Engineer: The target is a DUF3888 domain-containing protein from Clostridium, possibly just one domain of it, and the binder is an antibody Fv.

Target: MMLLRPTIQQGVDDYYKRYFTETPGVGSGPVEILDIRKDSNGGYDITVNVLPYYGPHNSVGKDQMLLYVTENSTEIKSFQHLESYEIYGSYQDYIIQWPPS

Starting binder: VH: QVQLVQSGGEVKKPGASVKVSCKASGYISDRTYLSWVRQAPGQGLEWMGWIILKRGVANYEQKFQGRVTMTTDTSTGTAYMELRSLTSDDTAVYYCARRAYDEYIDELIGVLDVWGQGTTVTVSS VL: DIQLTQSPDSLAVSLGERATINCKSSQSLYNSNEQINELAWYQQKPGQPPKLLIYWASTRQSGVPDRFSGSGSGTDFTLTISSLQAEDVAVYYCQQLLLFPRTFGGGTKVDIK

Predicted starting complex, target first:
């Protein structure tokens, strides 16, 4: 899990940079593993849900990623924005536009 | 210390446009937001939107969307607010103001801590 | 949109006496994620831009005299001037910072009796 977090953060950054002035973090926040499948080439397809956030616990959304993991690499095969959550207070100033739902 | 100096007052006819400038001096960062707030004579304050000075990215209050354009000139540290299709209801003092941000705790406070002197726009036929 | 209602619209207070200004929000301004109330107070003297006094309901901005204090939570907030000075004659505005659009109260004019 810890080895996947930089790749997960990159996926979040790539998606949110057009919507928010500062991209939200995944840090030590919740990552839900939905599925792990080994393919015929010895790699693993890992499906995760993440809740990117600002500050202590102001989650901005729920996103799903398909990761492909091998001994030598981790890559994002797909990214799907599932939900947007209300942001309060000063973090409202990060929003350029809301992602499409 | 950031200081905000605005352009002079203007008299406009209905249907015209006005472009107000706001020059920021002092410390300016990638997180320097300038908000625009107006005040009609004898009335309270009305928020119009913000722009990030170094990035030119803006967000407008829905009432003004389609009529307002906010821009920046990063070489001079100047923000601009243009309001189009003016009516007499747009007669007001227009302020630019900086959103407070504490860089040491990396936290947005959200309040407007530095204000320009205001620009009076009068719309009359 | 969050509506802010200030009361009274105006008040007159003798020099050295206490002035009390109320701001009521149409919904709670408590941000439980940050554990703060998202309300600010501004002072505006005639012909001048507004000046920030208080943020987070009760935190005084640097350089603001300690005779200014803010209190309250949720929907009900108060600005208190413990001993009115001649220089405190102004209109005072509350502002909510919880949600967009950032809305202001209608203002309270404070004069010397």
């Amino acid at each position: 899990m810890m080895l996947l977090r930089p790749t997960i953060q990159q996926g979040v950054d790539d998606y949110y940079k057009r919507y928010f002035t500062e991209t939200p973090g995944v840090g030590s926040g919740p990552v839900e593993i939905l599925d792990i499948r080994k393919d015929s080439n010895g790699g693993y397809d890992i499906t995760v849900n993440v809740l990117p956030y600002y500050g202590p616990h102001n989650s901005v959304g729920k996103d799903q990623m398909l990761l492909y993991v091998t001994e030598n690499s981790t890559e994002i095969k797909s990214f799907q924005h599932l939900e947007s959550y209300e942001i309060y207070g000063s973090y409202q100033d990060y929003i350029i536009q809301w992602p499409p739902s | 210390q950031v200081q905000l100096v605005q352009s002079g007052g203007e008299v406009k006819k209905p249907g015209a446009s006005v472009k107000v400038s706001c020059k920021a001096s002092g410390y300016i960062s990638d997180r320097t937001y300038l908000s625009w707030v107006r005040q009609a004579p004898g009335q309270g304050l009305e928020w119009m939107g913000w722009i990030i000075l170094k990035r030119g990215v803006a967000n407008y209050e829905q009432k003004f969307q389609g009529r307002v354009t906010m821009t920046t000139d990063t070489s001079t540290g100047t923000a601009y607010m243009e309001l189009r299709s003016l009516t007499s209801d747009d007669t007001a003092v227009y302020y630019c103001a900086r959103r407070a941000y504490d860089e040491y705790i990396d936290e947005l406070i959200g309040v407007l801590d530095v204000w320009g002197q205001g620009t009076t726009v009068t719309v009359s036929s | 949109d969050i509506q802010l209602t200030q009361s009274p619209d105006s008040l007159a207070v003798s020099l050295g006496e206490r002035a009390t200004i109320n701001c009521k929000s149409s919904q709670s301004l408590y941000n439980s994620n940050e554990q703060i109330n998202e309300l600010a107070w501004y002072q505006q003297k005639p012909g001048q831009p507004p000046k920030l006094l208080i943020y987070w309901a009760s935190t005084r901005q640097s350089g603001v005299p300690d005779r200014f204090s803010g209190s309250g939570s949720g929907t009900d907030f108060t600005l208190t001037i413990s001993s009115l000075q001649a220089e405190d004659v102004a209109v005072y505005y509350c502002q909510q910072l919880l949600l967009f659009p950032r809305t202001f109260g209608g203002g309270t004019k404070v004069d010397i009796k």

Where is the site?

Analyst: It centers on the target's helical S90–Y94, flanked by loop residues Y88, G89, I95 and I96, plus T21, E22 and G55–N58. Binder residues carry VH or VL and are numbered sequentially along each chain; the rest are the target's. All structures and outcomes here are computed, not measured.

Engineer: VH R55 hydrogen-bonds to T21's backbone, VH R99 salt-bridges D93, and VH L108 touches S90 and Y94. What does VH R55I + VH R99E + VH L108P do to binding?

Analyst: It greatly weakens predicted binding. No reliable pose emerges. Glutamate may repel D93, and proline lacks a backbone NH for hydrogen bonding.

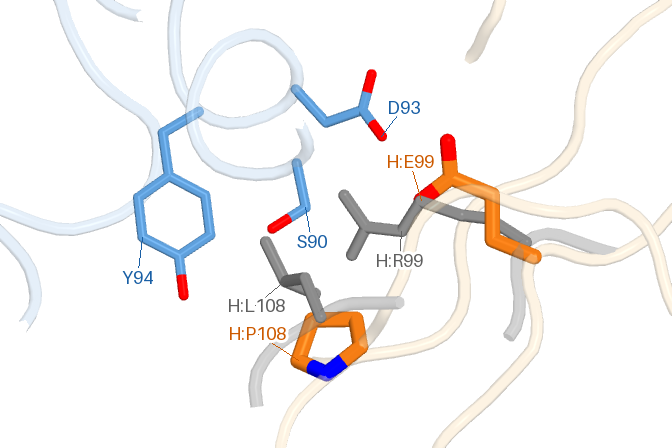
VH R99E + VH L108P overlaid on the earlier pose near S90, D93 and Y94, with old side chains gray, new ones orange and target residues blue. In every panel, a dashed line is a polar contact in that particular model; the text goes by what most predictions agree on, which may be fewer bonds.

Engineer: VH R31 grazes E22, VH I109 has no steady contact, and VH G110 brushes S90 and D93. Would VH R31L + VH I109L + VH G110I compromise the hold?

Analyst: Yes, the predicted hold loosens, and placement is uncertain. Isoleucine may crowd the polar spot beside D93.

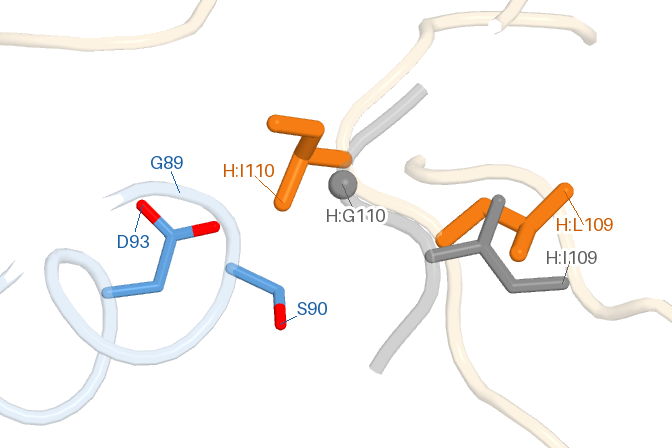
VH G110I + VH I109L near G89, S90 and D93.

Engineer: Again from the start, VH L108 lies against Y94, VH G110 skims S90 and D93, and VL L98 meets Y88 and G89. Rate VH L108I + VH G110S + VL L98F.

Analyst: It helps in the prediction and becomes the current lead. VH I108 and VL F98 keep their predecessors' contacts, while VH S110 nestles against S90 and hydrogen-bonds to D93. A small hydroxyl plausibly suits that carboxylate, though no replacement is isolated.

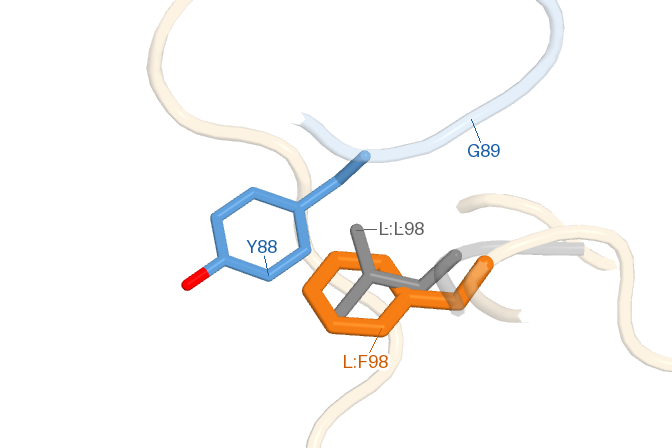
VL L98F beside Y88 and G89.

Engineer: VH R55 holds T21, VL N31 grazes N58, Y88 and G89, and VL F98 rests on Y88. What happens if we go with VH R55H + VL N31G + VL F98M?

Analyst: Modelled binding gets much weaker, with no dependable pose. Histidine may fall short of T21, and methionine gives up ring-to-ring packing.

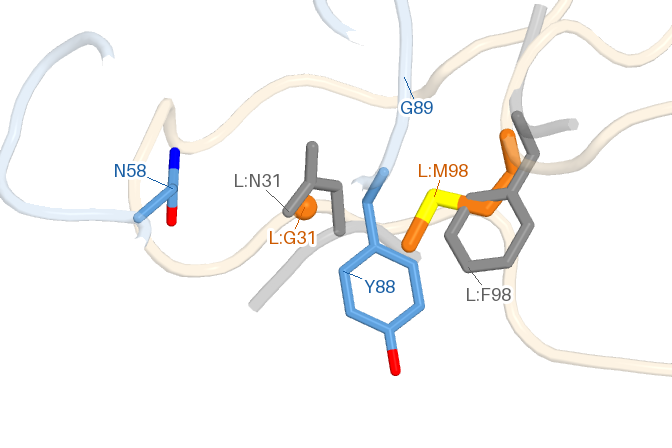
VL F98M + VL N31G near N58, Y88 and G89.

Engineer: VH I108 touches S90 and Y94, VH S110 bonds to D93, and VL R102 binds D93 and G89's backbone. What does VH I108V + VH S110I + VL R102K do?

Analyst: It sharply weakens expected binding, leaving the geometry unresolved. Isoleucine removes the hydroxyl, and lysine, though positive, may not bridge two partners as arginine does.

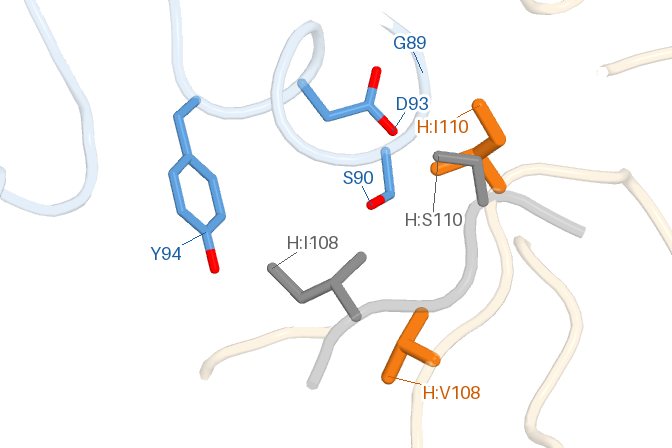
VH S110I + VH I108V near G89, S90, D93 and Y94.

Engineer: VH Y101 has no steady partner, VL L99 leans on Y88, and VL F100 now only brushes Q92. Would VH Y101Q + VL L99Q + VL F100R loosen the hold?

Analyst: Unlikely; the predicted hold tightens, making this the current lead. VH Q101 stays unengaged and VL Q99 makes only glancing contact, but VL R100 lies against Q92. VH W50 gains contact with D93, VH N59 with I96 and VH I108 with Y91, while VL R102 releases G89. Arginine may suit this polar, acidic neighborhood better than phenylalanine.

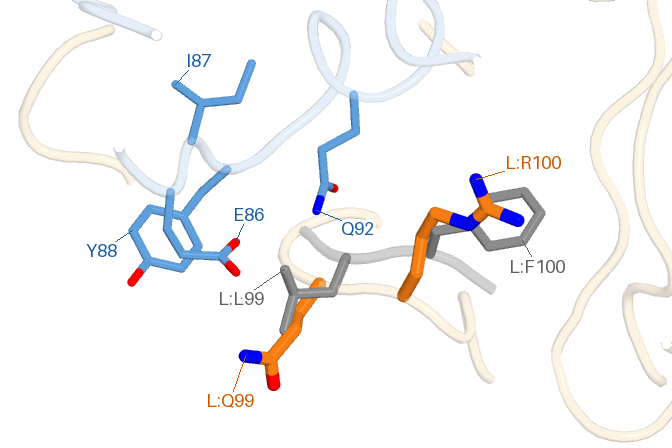
VL L99Q + VL F100R near E86, Y88 and Q92.

Engineer: VH V57 touches I96, VL F98 meets Y88 and G89, and VL R102 salt-bridges D93. Rate VH V57A + VL F98N + VL R102Y.

Analyst: It hurts badly in the model, and no trustworthy pose forms. Losing hydrophobic surface and a charge pair together probably explains it.

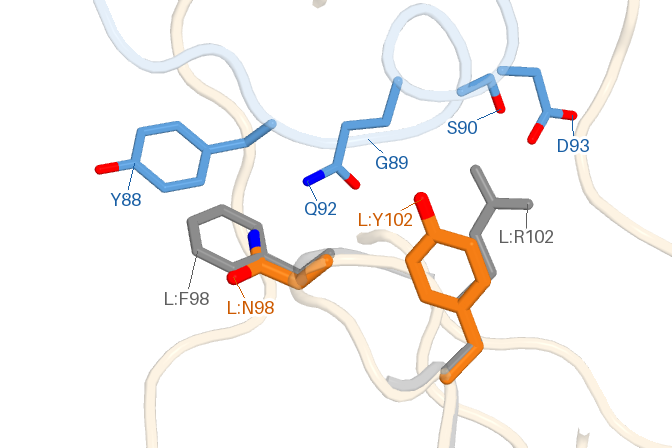
VL R102Y + VL F98N overlaid on the earlier pose near Y88, G89 and D93.

Engineer: VH I108 sits against S90, Y91 and Y94, VL E38 against G89, and VL F98 against Y88. What happens with VH I108H + VL E38D + VL F98L?

Analyst: Predicted binding gets far weaker. VL L98 keeps the contacts and VL R102 regains G89, but VH H108 makes only a backbone bond to S90, and VL D38 hardly reaches G89. Hydrogen bonds from VH S110 to S90 and VL N33 to N58 disappear. Polar histidine may fit the tyrosines poorly.

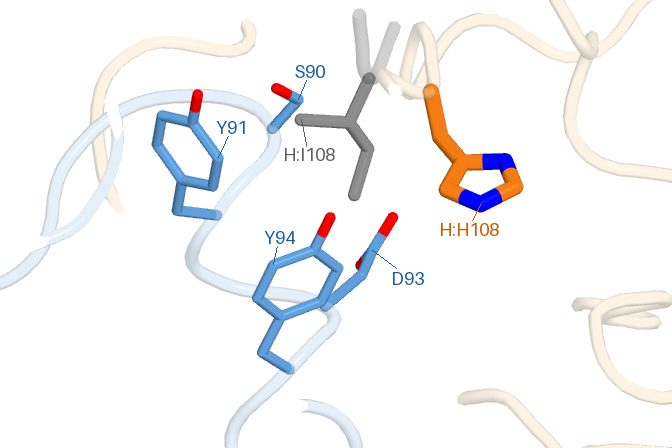
VH I108H near S90, Y91, D93 and Y94.

Engineer: VH I52 touches T21, VL E34 contacts P56 and N58, and VL R102 pairs with D93. What does VH I52T + VL E34Q + VL R102S do?

Analyst: It weakens computed binding severely, without a credible pose. Serine's lack of charge and reach toward D93 is one plausible cause.

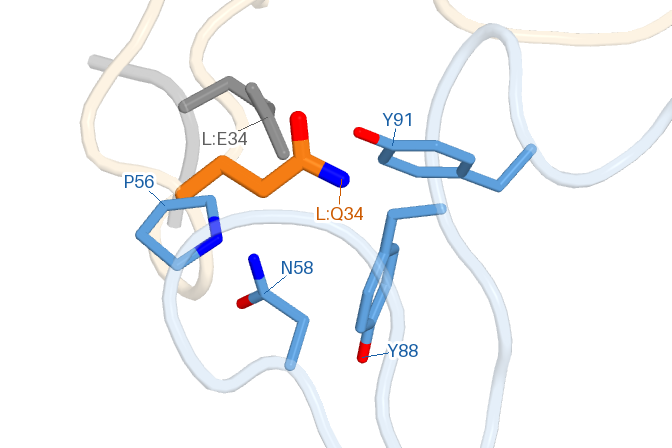
VL E34Q near P56, N58, Y88 and Y91.

Engineer: VH Y33 hydrogen-bonds to T21 and D93's backbone, VL F98 covers Y88, and VL R102 binds D93. Would VH Y33N + VL F98M + VL R102N compromise the hold?

Analyst: Yes, the model expects a large loss and cannot place the binder reliably. The asparagines are probably too short to preserve those links.

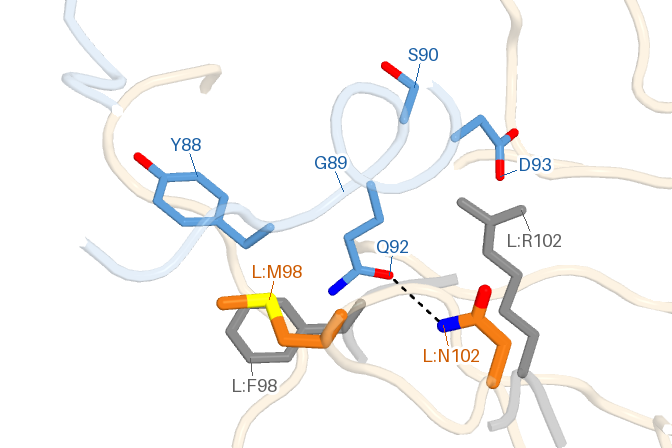
VL F98M + VL R102N near Y88, G89 and D93.

Engineer: VH I108 contacts S90, Y91 and Y94, VH I109 grazes S90, and VL R102 salt-bridges D93. Rate VH I108L + VH I109Q + VL R102Y.

Analyst: It hurts predicted binding greatly. VL Y102 hydrogen-bonds to D93, VH Q109 still grazes S90, VH L108 makes only a backbone bond to S90, and VH S110 loses its bonds there. A neutral hydrogen bond may not replace a salt bridge, and isoleucine's branching may matter.

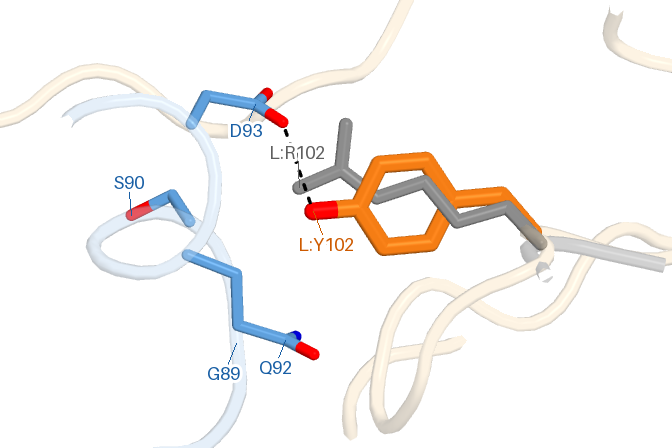
VL R102Y near G89, S90, Q92 and D93.

Engineer: VH R99 salt-bridges D93, VL L97 skims G89, S90 and Q92, and VL R100 rests on Q92. What happens with VH R99L + VL L97P + VL R100N?

Analyst: Modelled binding drops steeply. VH L99 touches D93, VH W50 hydrogen-bonds to it, and both new VL residues bond to Q92 through their backbones. However, VH I108 loses packing on S90 and Y91, and VH S110 loses a bond to S90. Removing two arginines near D93 and disturbing that packing may outweigh the gains.

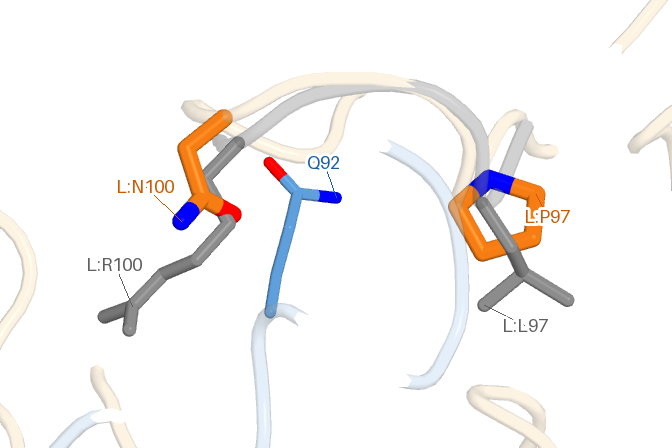
VL L97P + VL R100N beside Q92.

Engineer: VH I108 meets S90, Y91 and Y94, VL R100 meets Q92, and VL R102 meets D93. What does VH I108Y + VL R100A + VL R102Y do?

Analyst: It greatly weakens expected binding, and the pose is uncertain. Two positive charges go, and tyrosine may be too bulky at VH 108.

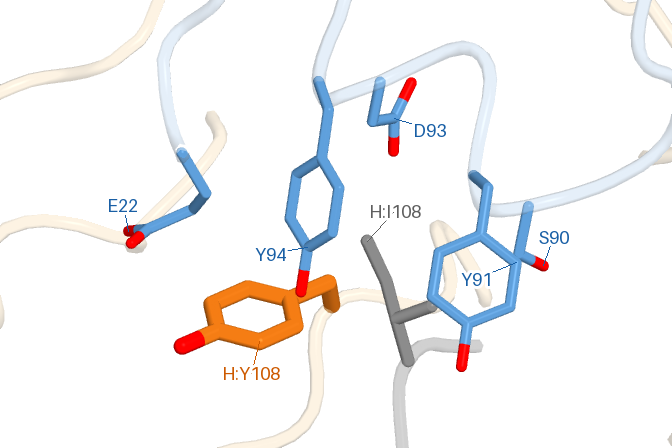
VH I108Y overlaid on the earlier pose near S90, Y91, D93 and Y94.

Engineer: VH I52 touches T21, VH N59 bonds to the I95 and I96 backbone, and VH I108 contacts S90, Y91 and Y94. Would VH I52M + VH N59D + VH I108V loosen the hold?

Analyst: Yes, drastically in the prediction, with no convincing placement. Aspartate cannot donate hydrogen bonds as asparagine does, and valine may underfill its space.

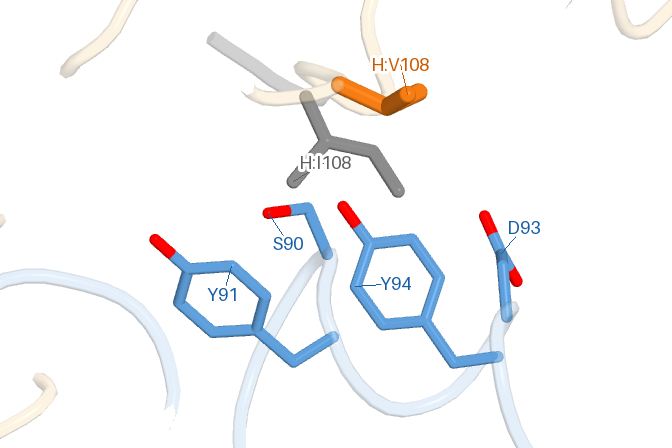
VH I108V near S90, Y91, D93 and Y94.

Engineer: VH W50 rests on D93, VH R99 salt-bridges it, and VH E107 has no steady contact. Rate VH W50F + VH R99I + VH E107D.

Analyst: It helps predicted binding and becomes the current lead. VH F50 still touches D93, VH I99 has no steady partner, and VH D107 hydrogen-bonds to Y91 and Y94. VH Y33 shifts from D93 toward T21 and E22, VH R31 engages E22, and VH R55 loses packing on T21. The tyrosine bonds may offset the lost salt bridge, especially as VL R100 and VL R102 both pair with D93.

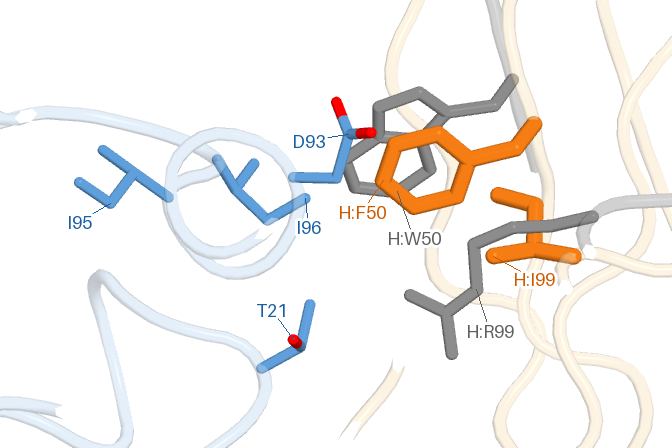
VH W50F + VH R99I near T21, D93, I95 and I96.

Engineer: Which design is best overall?

Analyst: That one, predicted to be far better than the start, with moderate confidence in its interface. It carries VH W50F + R99I + Y101Q + E107D + L108I + G110S and VL L98F + L99Q + F100R.

Final binder: VH: QVQLVQSGGEVKKPGASVKVSCKASGYISDRTYLSWVRQAPGQGLEWMGFIILKRGVANYEQKFQGRVTMTTDTSTGTAYMELRSLTSDDTAVYYCARIAQDEYIDDIISVLDVWGQGTTVTVSS VL: DIQLTQSPDSLAVSLGERATINCKSSQSLYNSNEQINELAWYQQKPGQPPKLLIYWASTRQSGVPDRFSGSGSGTDFTLTISSLQAEDVAVYYCQQLFQRPRTFGGGTKVDIK

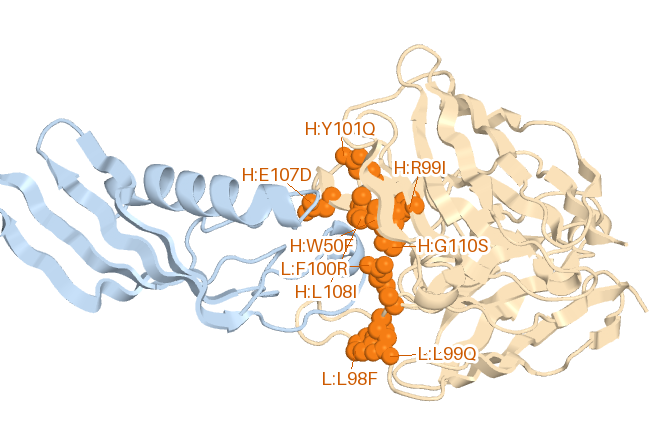
The final complex, with the target pale blue, the binder pale orange and side chains changed from the start as orange spheres.

Engineer: What does this target want?

Analyst: The predictions favor surrounding D93 with arginines at VL 100 and VL 102 and a small hydroxyl at VH 110; VH R99 can go in that setting. They favor isoleucine at VH 108 against Y94, aspartate at VH 107 for the tyrosine hydroxyls, and phenylalanine at VL 98 against Y88. At the edges, VH R31, VH Y33 and VH R55 supply polar partners for T21 and E22, and VH N59 bonds to I95's backbone.

They disfavor replacing VL R102, putting isoleucine at VH 110, or moving away from VH I108 and VL F98. Since replacements always come in groups, each single-position preference remains an inference.